# A Nanobody Against Bacterial Ribosomal Protein bL21, Edit by Edit

Target, large ribosomal subunit protein bL21: MYAILNIGGKSYKISKDSEILVDLREAKEGEKLSFNTVTLFRDEKEIIVGTPYVDKIKVDAKVVDPLVKGEKQTVFKYKSKTNYRVKTGHRQKFTLIKITDIKAAKATAAAE
Starting nanobody: QVQLQESGGGLVQAGGSLRLSCKASGITVSNYDMTWYRQAPGKERELVALILDDGTRVTVDSVKGRFTISRDNVQNTVYLEMNNLKPEDTAVYYCNALKLGYPPGYWGQGTQVTVSS

Modelled complex:
């Protein structure tokens, strides 16, 4: 069972206990988060595609680390032979969250 | 560095066909869920078709029977064959690559498809 979750214009393929880096947000370690921007849900019985979202699926998460810095993209490799110690300080900042639950609504609203 | 490069968009008359390509570098497309999204002006980006890493293909109802997603592992490229195009298919089409438990999915810069009546 997994879902595709859309947060801040970015997509993530997640299941229970997945840890993902999202764009930095104000949050405290241990804070609980909930998302409903699920674009696809799959379990062993079916695939449900959102148009644009699967309205009855909710994803719960918990903040693991409120601030994680990404890796520097510019190089110290021999590209310029510059021994410039401080690169740019332009590290992208993230919040690390753990998916604690994917709550599927009823498998179908079978009656119309 | 991971890069997805879309191509094949353009202006086409209603009823026409286009084939979009998404060439990947830095990843192997068969290890990822590869998705085509589209975004029309003033609308949210919407999923159109995807091919999952296990080979399962999914197409949304609005384009079913008209659009076909496929993958060429030798060329490391994903395609969207679009037939019987309609003005409502006009949008920027984006390629996306996702893998479970990894950083957010990779996106291309998009290719414009314009369908005139």
């Amino acid at each position: 069972m997994y879902a595709i979750l859309n947060i801040g214009g970015k997509s993530y393929k997640i299941s229970k206990d997945s840890e993902i880096l999202v764009d930095l947000r104000e949050a405290k370690e241990g804070e609980k988060l909930s998302f409903n921007t699920v674009t696809l849900f799959r379990d062993e019985k079916e695939i449900i595609v959102g148009t644009p979202y699967v309205d009855k699926i909710k994803v719960d998460a918990k903040v693991v680390d409120p601030l994680v810095k990404g890796e520097k993209q510019t190089v110290f490799k021999y590209k310029s032979k510059t021994n410039y110690r401080v690169k740019t300080g332009h590290r992208q900042k993230f919040t690390l969250i753990k998916i604690t639950d994917i709550k599927a609504a009823k498998a179908t609203a079978a009656a119309e | 560095q991971v890069q997805l490069q879309e191509s094949g968009g353009g202006l086409v008359q209603a009823g026409g066909s286009l084939r979009l390509s998404c060439k990947a570098s830095g990843i192997t497309v068969s290890n990822y869920d590869m998705t085509w999204y589209r975004q029309a002006p003033g609308k949210e980006r919407e999923l159109v078709a995807l091919i999952l890493d296990d080979g399962t293909r999914v197409t949304v109802d609005s384009v079913k029977g008209r659009f076909t997603i496929s993958r060429d592992n030798v060329q490391n490229t994903v395609y969207l064959e679009m037939n019987n195009l309609k003005p409502e298919d006009t949008a920027v089409y984006y390629c996306n690559a996702l893998k479970l438990g990894y950083p957010p999915g990779y996106w291309g810069q998009g290719t414009q498809v314009t369908v005139s009546s």

## The site and the starting contacts

The target, bL21, is a protein of the bacterial large ribosomal subunit. The nanobody sits mainly against its strands. Binder CDR3 runs beside target residues K10 to I14, where G101 and G105 make backbone hydrogen bonds to K13 and S11. Binder CDR2 covers L40, R42, I47 and V49. Charge matters too: binder D33 and D53 form salt bridges with target K13, and binder D54 pairs with target R42. Framework E44 hydrogen-bonds to target Y53.

Every structure and every outcome below is computed; nothing has been measured in a laboratory. Residues are numbered sequentially along each chain, not by an antibody scheme. Each candidate is compared with the working design, meaning the best one so far.

## Where CDR2 and CDR3 meet the strands

Q: In the binder, V58 of CDR2 rests against target I47 and V49, and G105 of CDR3 holds its backbone bond to target S11. Is this binder improved by V58L together with G105S?

A: It appears not; predicted binding worsens by a large margin, and the working design stays as it is. Neither new residue is placed reliably, so the contacts explain little. Both edits add bulk, and crowding is a possible inference, but the pair cannot be separated.

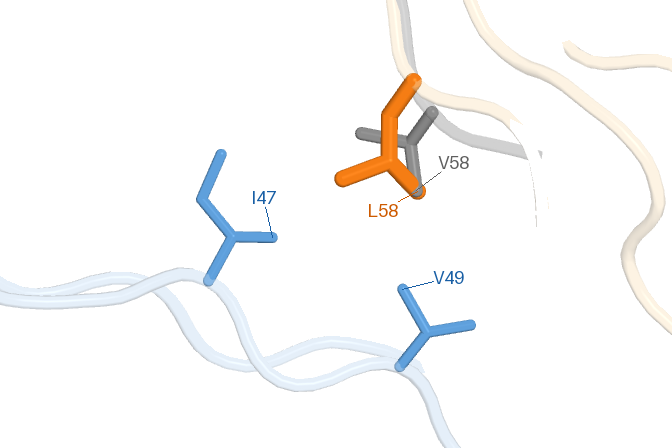
Close-up of V58L, with the old side chain gray, the new one orange, and target residues I47 and V49 blue. Dashes in these pictures mark polar contacts in a single prediction; the text goes by what most predictions agree on, which may be fewer bonds.

Q: Binder L98, in CDR3, covers target I4, S11, Y12 and K13, while its neighbor K99 only grazes K13. Up, down, or flat: predicted binding after L98V with K99R?

A: Up, and both edits are carried forward. V98 keeps I4, S11 and K13 but gives up Y12, and R99 still only grazes K13. Elsewhere, binder Y37 gains a hydrogen bond to target T39, and binder W107 settles against S11. Perhaps the smaller valine lets neighbors sit closer, though the gain cannot be assigned to either edit.

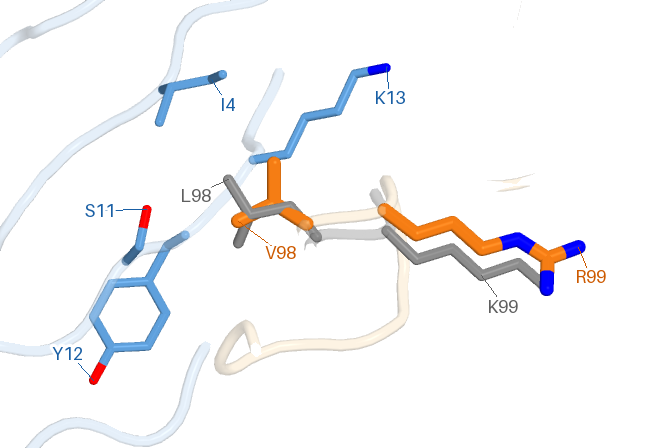
Close-up of L98V and K99R with target residues I4, S11, Y12 and K13.

Q: Binder L100, in the middle of CDR3, lies against target K13 and I14. How should the L100R candidate be ranked against the working design in predicted binding?

A: Far below it, so L100 is kept. R100 still touches K13 but loses I14, and W107 loses its contact with S11. A likely reason is that arginine brings a positive charge up to a lysine where a greasy side chain had been.

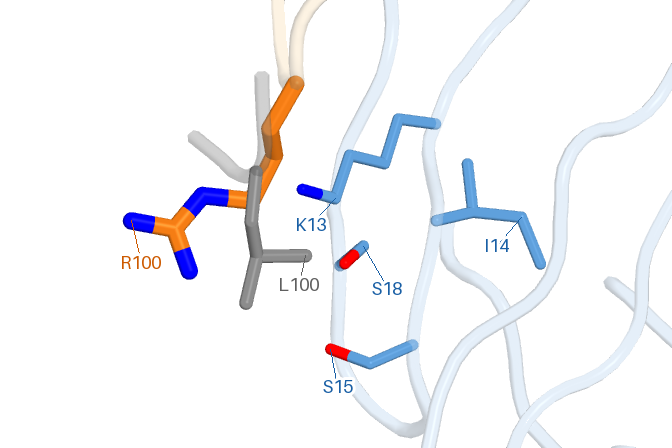
Close-up of L100R with target residues K13, I14, S15 and S18.

## The CDR2 face and the middle of CDR3

Q: Binder L52, in CDR2, leans on target R42. What happens to predicted binding if we go with L52F?

A: It improves, and F52 joins the working design. The new ring reaches L40, R42 and I47, and binder L47 also picks up L40. There is a cost: L50 loses its packing against L40, and D53 loses its salt bridge with K13. The broader aromatic surface plausibly outweighs those losses.

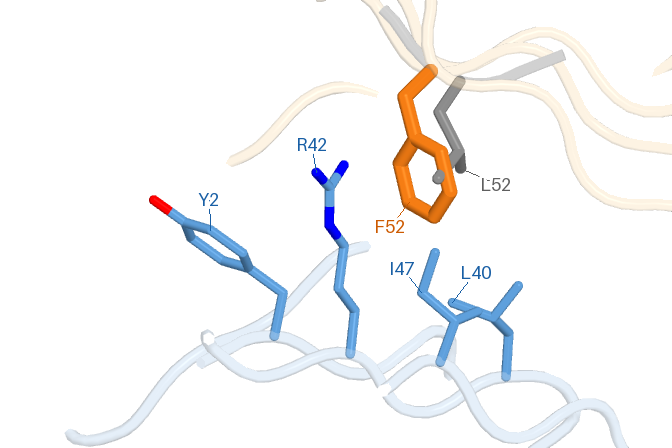
Close-up of L52F with target residues Y2, L40, R42 and I47.

Q: Back at binder L100, which still covers target K13 and I14, what outcome for binding would you anticipate from L100V?

A: A predicted decline, so leucine stays. V100 keeps K13 but no longer reaches I14. Valine is still hydrophobic but smaller, so lost coverage of I14 is the likely reason.

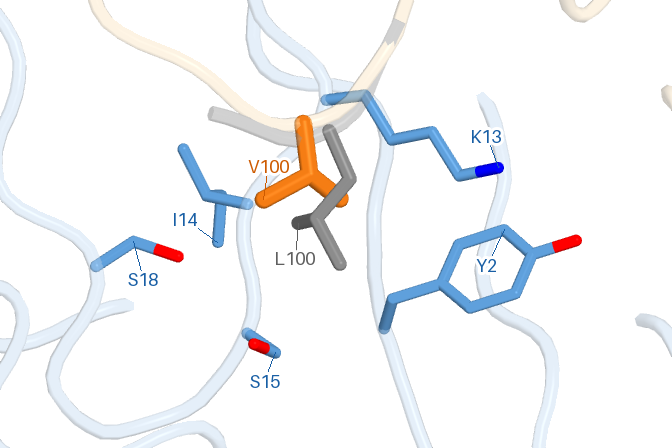
Close-up of L100V with target residues Y2, K13, I14, S15 and S18.

Q: Binder D54, in CDR2, forms a salt bridge with target R42. After D54V, is predicted binding going down?

A: Yes, it goes down, and D54 is retained. V54 finds no lasting hold on the target. Binder V60 does gain contact with target V49, but that does not rescue the candidate. The inference is simple: valine has no charge to offer the arginine.

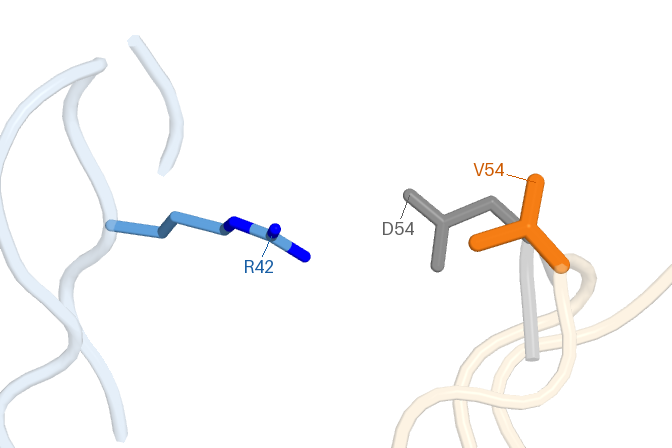
Close-up of D54V with target residue R42.

Q: Binder L50, in CDR2, now only brushes target I4 and L40. Is this binder improved by L50Y?

A: It appears not; predicted binding worsens, and L50 remains. This happens even though Y50 makes fuller contact with both I4 and L40. Meanwhile binder V98 loses its own contact with I4, so the larger ring may be displacing a neighbor rather than adding to it.

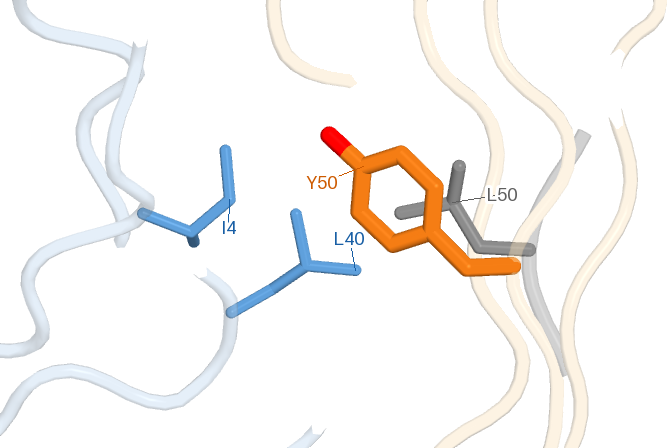
Close-up of L50Y with target residues I4 and L40.

Q: D54 is still paired with target R42 through opposite charges. Up, down, or flat: predicted binding after D54I?

A: Down, and the working design does not change. I54 merely skims R42, while V60 again gains contact with V49. As with valine, a probable reason is the loss of the negative charge; isoleucine's extra size does not make up for it.

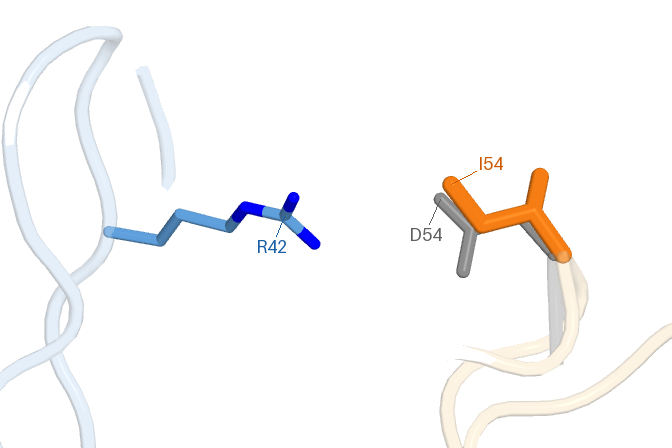
Close-up of D54I with target residue R42.

## The base of CDR3 and its neighbors

Q: Binder N96, at the start of CDR3, just touches target S11. How should the N96T candidate be ranked against the working design?

A: Below it in predicted binding, so asparagine stays. T96 has no stable contact with the target, but the larger change is next door: binder W107 loses both its hydrogen bond to the backbone of target G9 and its packing against S11. N96 may therefore matter mostly by supporting W107, though that is an inference.

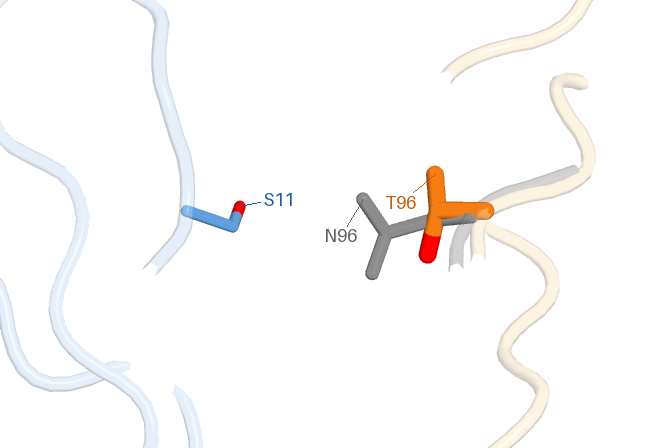
Close-up of N96T with target residue S11.

Q: Binder V98, brought in earlier, sits against target I4, S11 and K13. What happens to predicted binding if we go with V98Y?

A: It gets much weaker, and V98 is kept. The tyrosine is not placed with any confidence, so the contacts give no direct explanation. Its far greater size at a closely packed spot is a reasonable suspect.

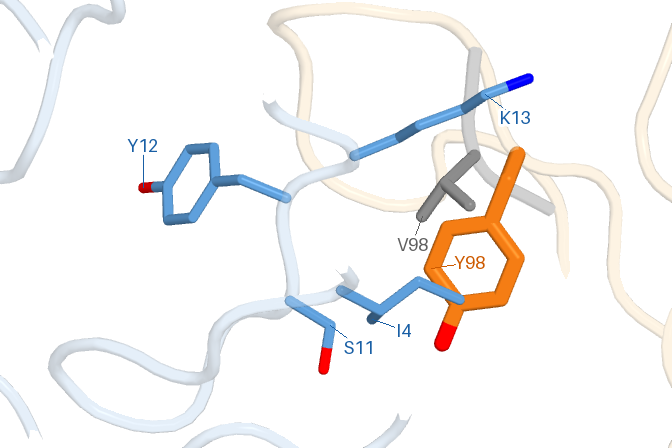
Close-up of V98Y with target residues I4, S11, Y12 and K13.

Q: N96 still makes its slight contact with target S11. If you tried N96S in the binder, what outcome would you anticipate?

A: A predicted decline; the working design keeps N96. S96 has no dependable contact with the target, and W107 again loses its hydrogen bond to the backbone of G9. Like threonine, serine is polar but lacks asparagine's amide, which may be what keeps this corner in order.

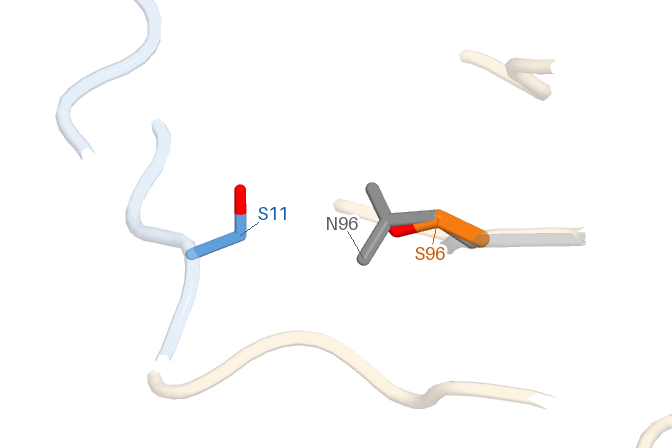
Close-up of N96S with target residue S11.

Q: Binder V58 covers target I47 and V49, and G105 keeps its backbone bond to S11. Is predicted binding going down after V58M with G105Q?

A: Yes, and by a large margin, so neither edit is adopted. Both new residues are placed too uncertainly to read any contacts. Each is bulkier than the one it replaces, which again makes crowding possible, but nothing shows which edit does the harm.

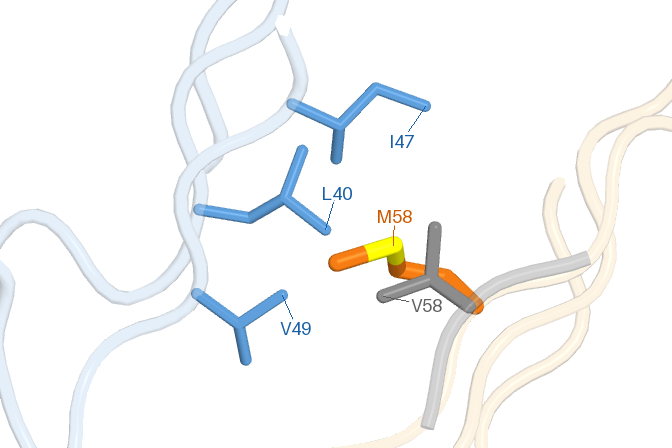
Close-up of V58M with target residues L40, I47 and V49.

## The far end of CDR3 and the rim of CDR2

Q: Binder P103, in CDR3, rests on target Y12 and I20. Is this binder improved by P103Y?

A: It appears so; predicted binding gets better, and Y103 is carried forward. Y103 shifts to target L21 and F94. Nearby, binder Y102 gains contact with E19 and a backbone hydrogen bond with L21, and V60 reaches V49. A large aromatic side chain probably suits this hydrophobic patch.

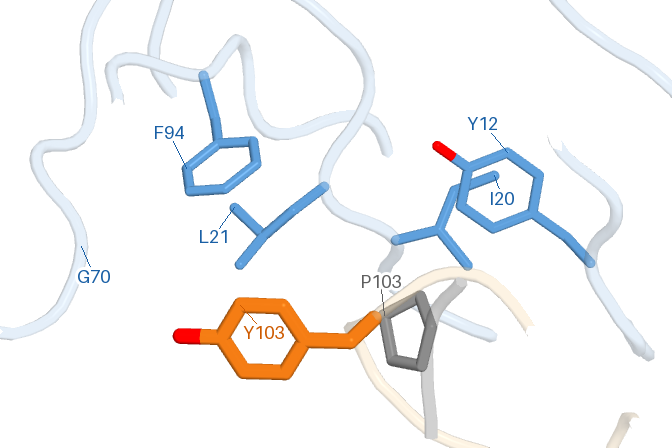
Close-up of P103Y with target residues Y12, I20, L21, G70 and F94.

Q: Binder Y102 touches target E19, L21 and L96 and shares a backbone hydrogen bond with L21. Up, down, or flat: predicted binding after Y102P?

A: Flat, so the working design stands. P102 gives up E19 and L96 but keeps both its packing and its backbone bond with L21. Those retained contacts may be the ones that count here.

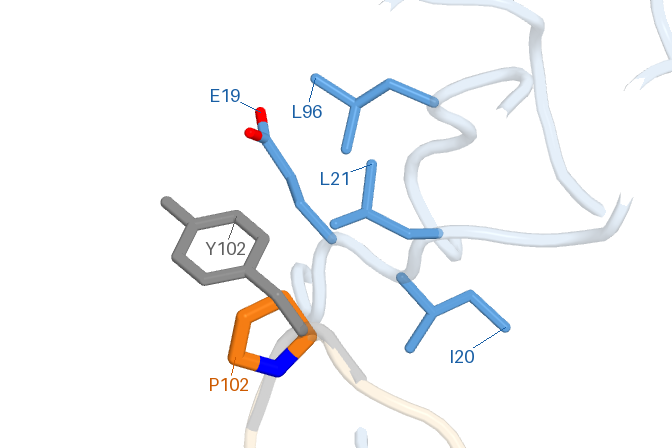
Close-up of Y102P with target residues E19, I20, L21 and L96.

Q: Binder T56, in CDR2, lightly meets target R42 and I47. How should the T56G candidate be ranked against the working design?

A: Level with it in predicted binding, and T56 is kept. G56 makes no steady contact, but there was little to lose.

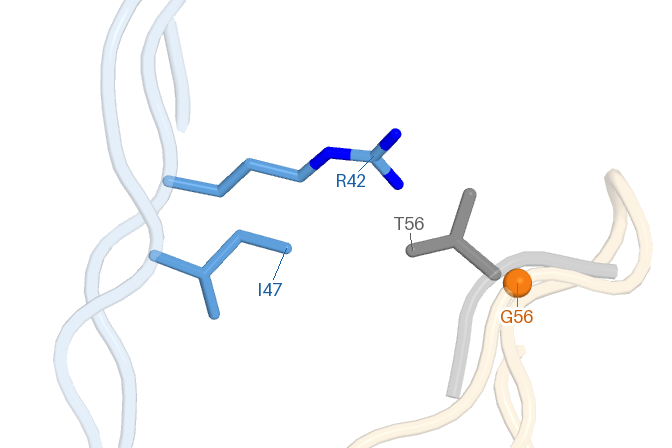
Close-up of T56G with target residues R42 and I47.

Q: Binder P104, in CDR3, lies against target K10 and Y12. What happens to predicted binding if we go with P104T?

A: Nothing much; it is roughly unchanged, and proline stays. T104 keeps K10 and Y12, and its side chain adds a hydrogen bond to the backbone of S11. That extra bond brings no visible benefit, and the contacts do not say why.

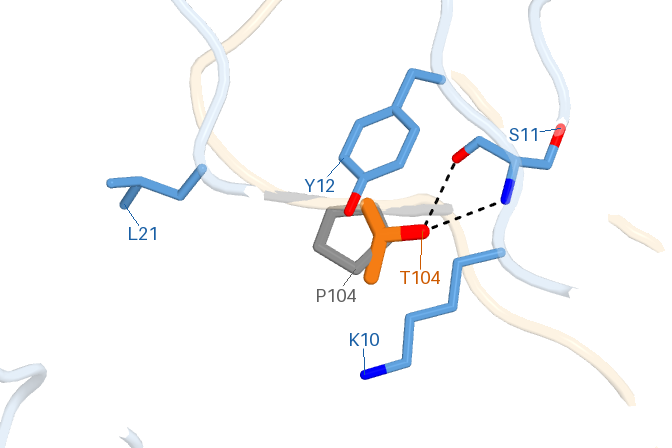
Close-up of P104T with target residues K10, S11, Y12 and L21.

Q: With P104 still covering target K10 and Y12, what outcome would you anticipate from P104I?

A: A predicted decline, so P104 remains. I104 leaves K10 and Y12 for F94, and the loop rearranges. Y103 takes up E19, L96 and a backbone bond with L21, while Y102 loses E19 and its own bond with L21, and V60 loses V49. Since threonine held K10 and Y12 without harm, losing them is a plausible cause.

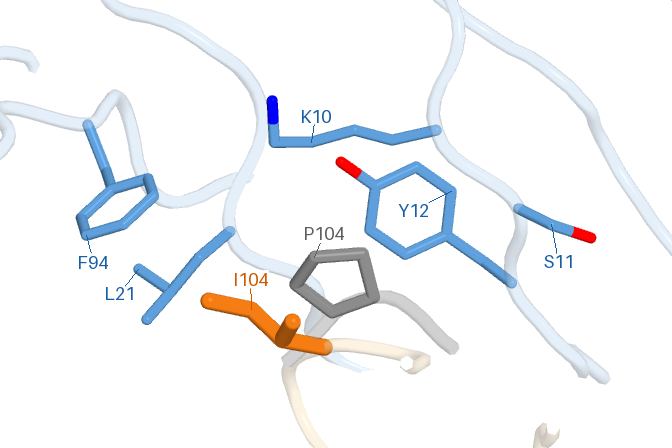
Close-up of P104I with target residues K10, S11, Y12, L21 and F94.

## The design that stands at the end

The overall best carries L52F, L98V, K99R and P103Y, and is predicted to bind far better than the starting nanobody.

Final nanobody: QVQLQESGGGLVQAGGSLRLSCKASGITVSNYDMTWYRQAPGKERELVALIFDDGTRVTVDSVKGRFTISRDNVQNTVYLEMNNLKPEDTAVYYCNAVRLGYYPGYWGQGTQVTVSS

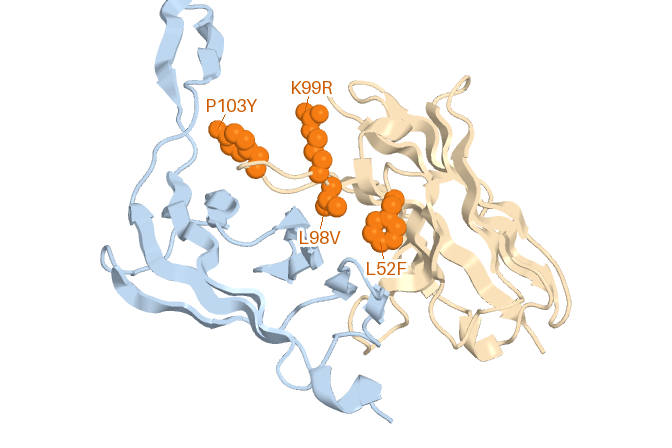
The whole final complex, target pale blue and binder pale orange, with the side chains that differ from the start shown as orange spheres.

## What this target wants from a binder

The predictions favor a hydrophobic binder surface with a few well-placed charges. In CDR2, an aromatic residue at 52 suits target L40, R42 and I47, while a negative charge at 54 answers R42; neither hydrophobic replacement at 54 holds up. Leucine is preferred to tyrosine at 50.

In CDR3, position 100 wants leucine, long enough to cover I14 and free of positive charge beside K13. Position 98 appears to want a compact hydrophobic residue: tyrosine fares very badly, although valine's benefit arrived together with K99R. Asparagine at 96 is worth keeping, perhaps for W107's sake. Tyrosine at 103 suits L21 and F94.

Some positions are more forgiving. Tyrosine and proline are level at 102, as are threonine and glycine at 56. Position 104 accepts proline or threonine, which both stay on K10 and Y12, but not isoleucine.

V58 and G105 are best left alone, with a caveat: they were only ever changed together, so the sensitive one is unknown. D33, facing K13, and E44, facing Y53, were never edited; their contacts persist in the final model, which makes them sensible to keep but untested. Above all, the predictions advise against adding bulk where the fit is already close, removing the charge that faces R42, or judging an edit by its own contacts while ignoring what its neighbors lose.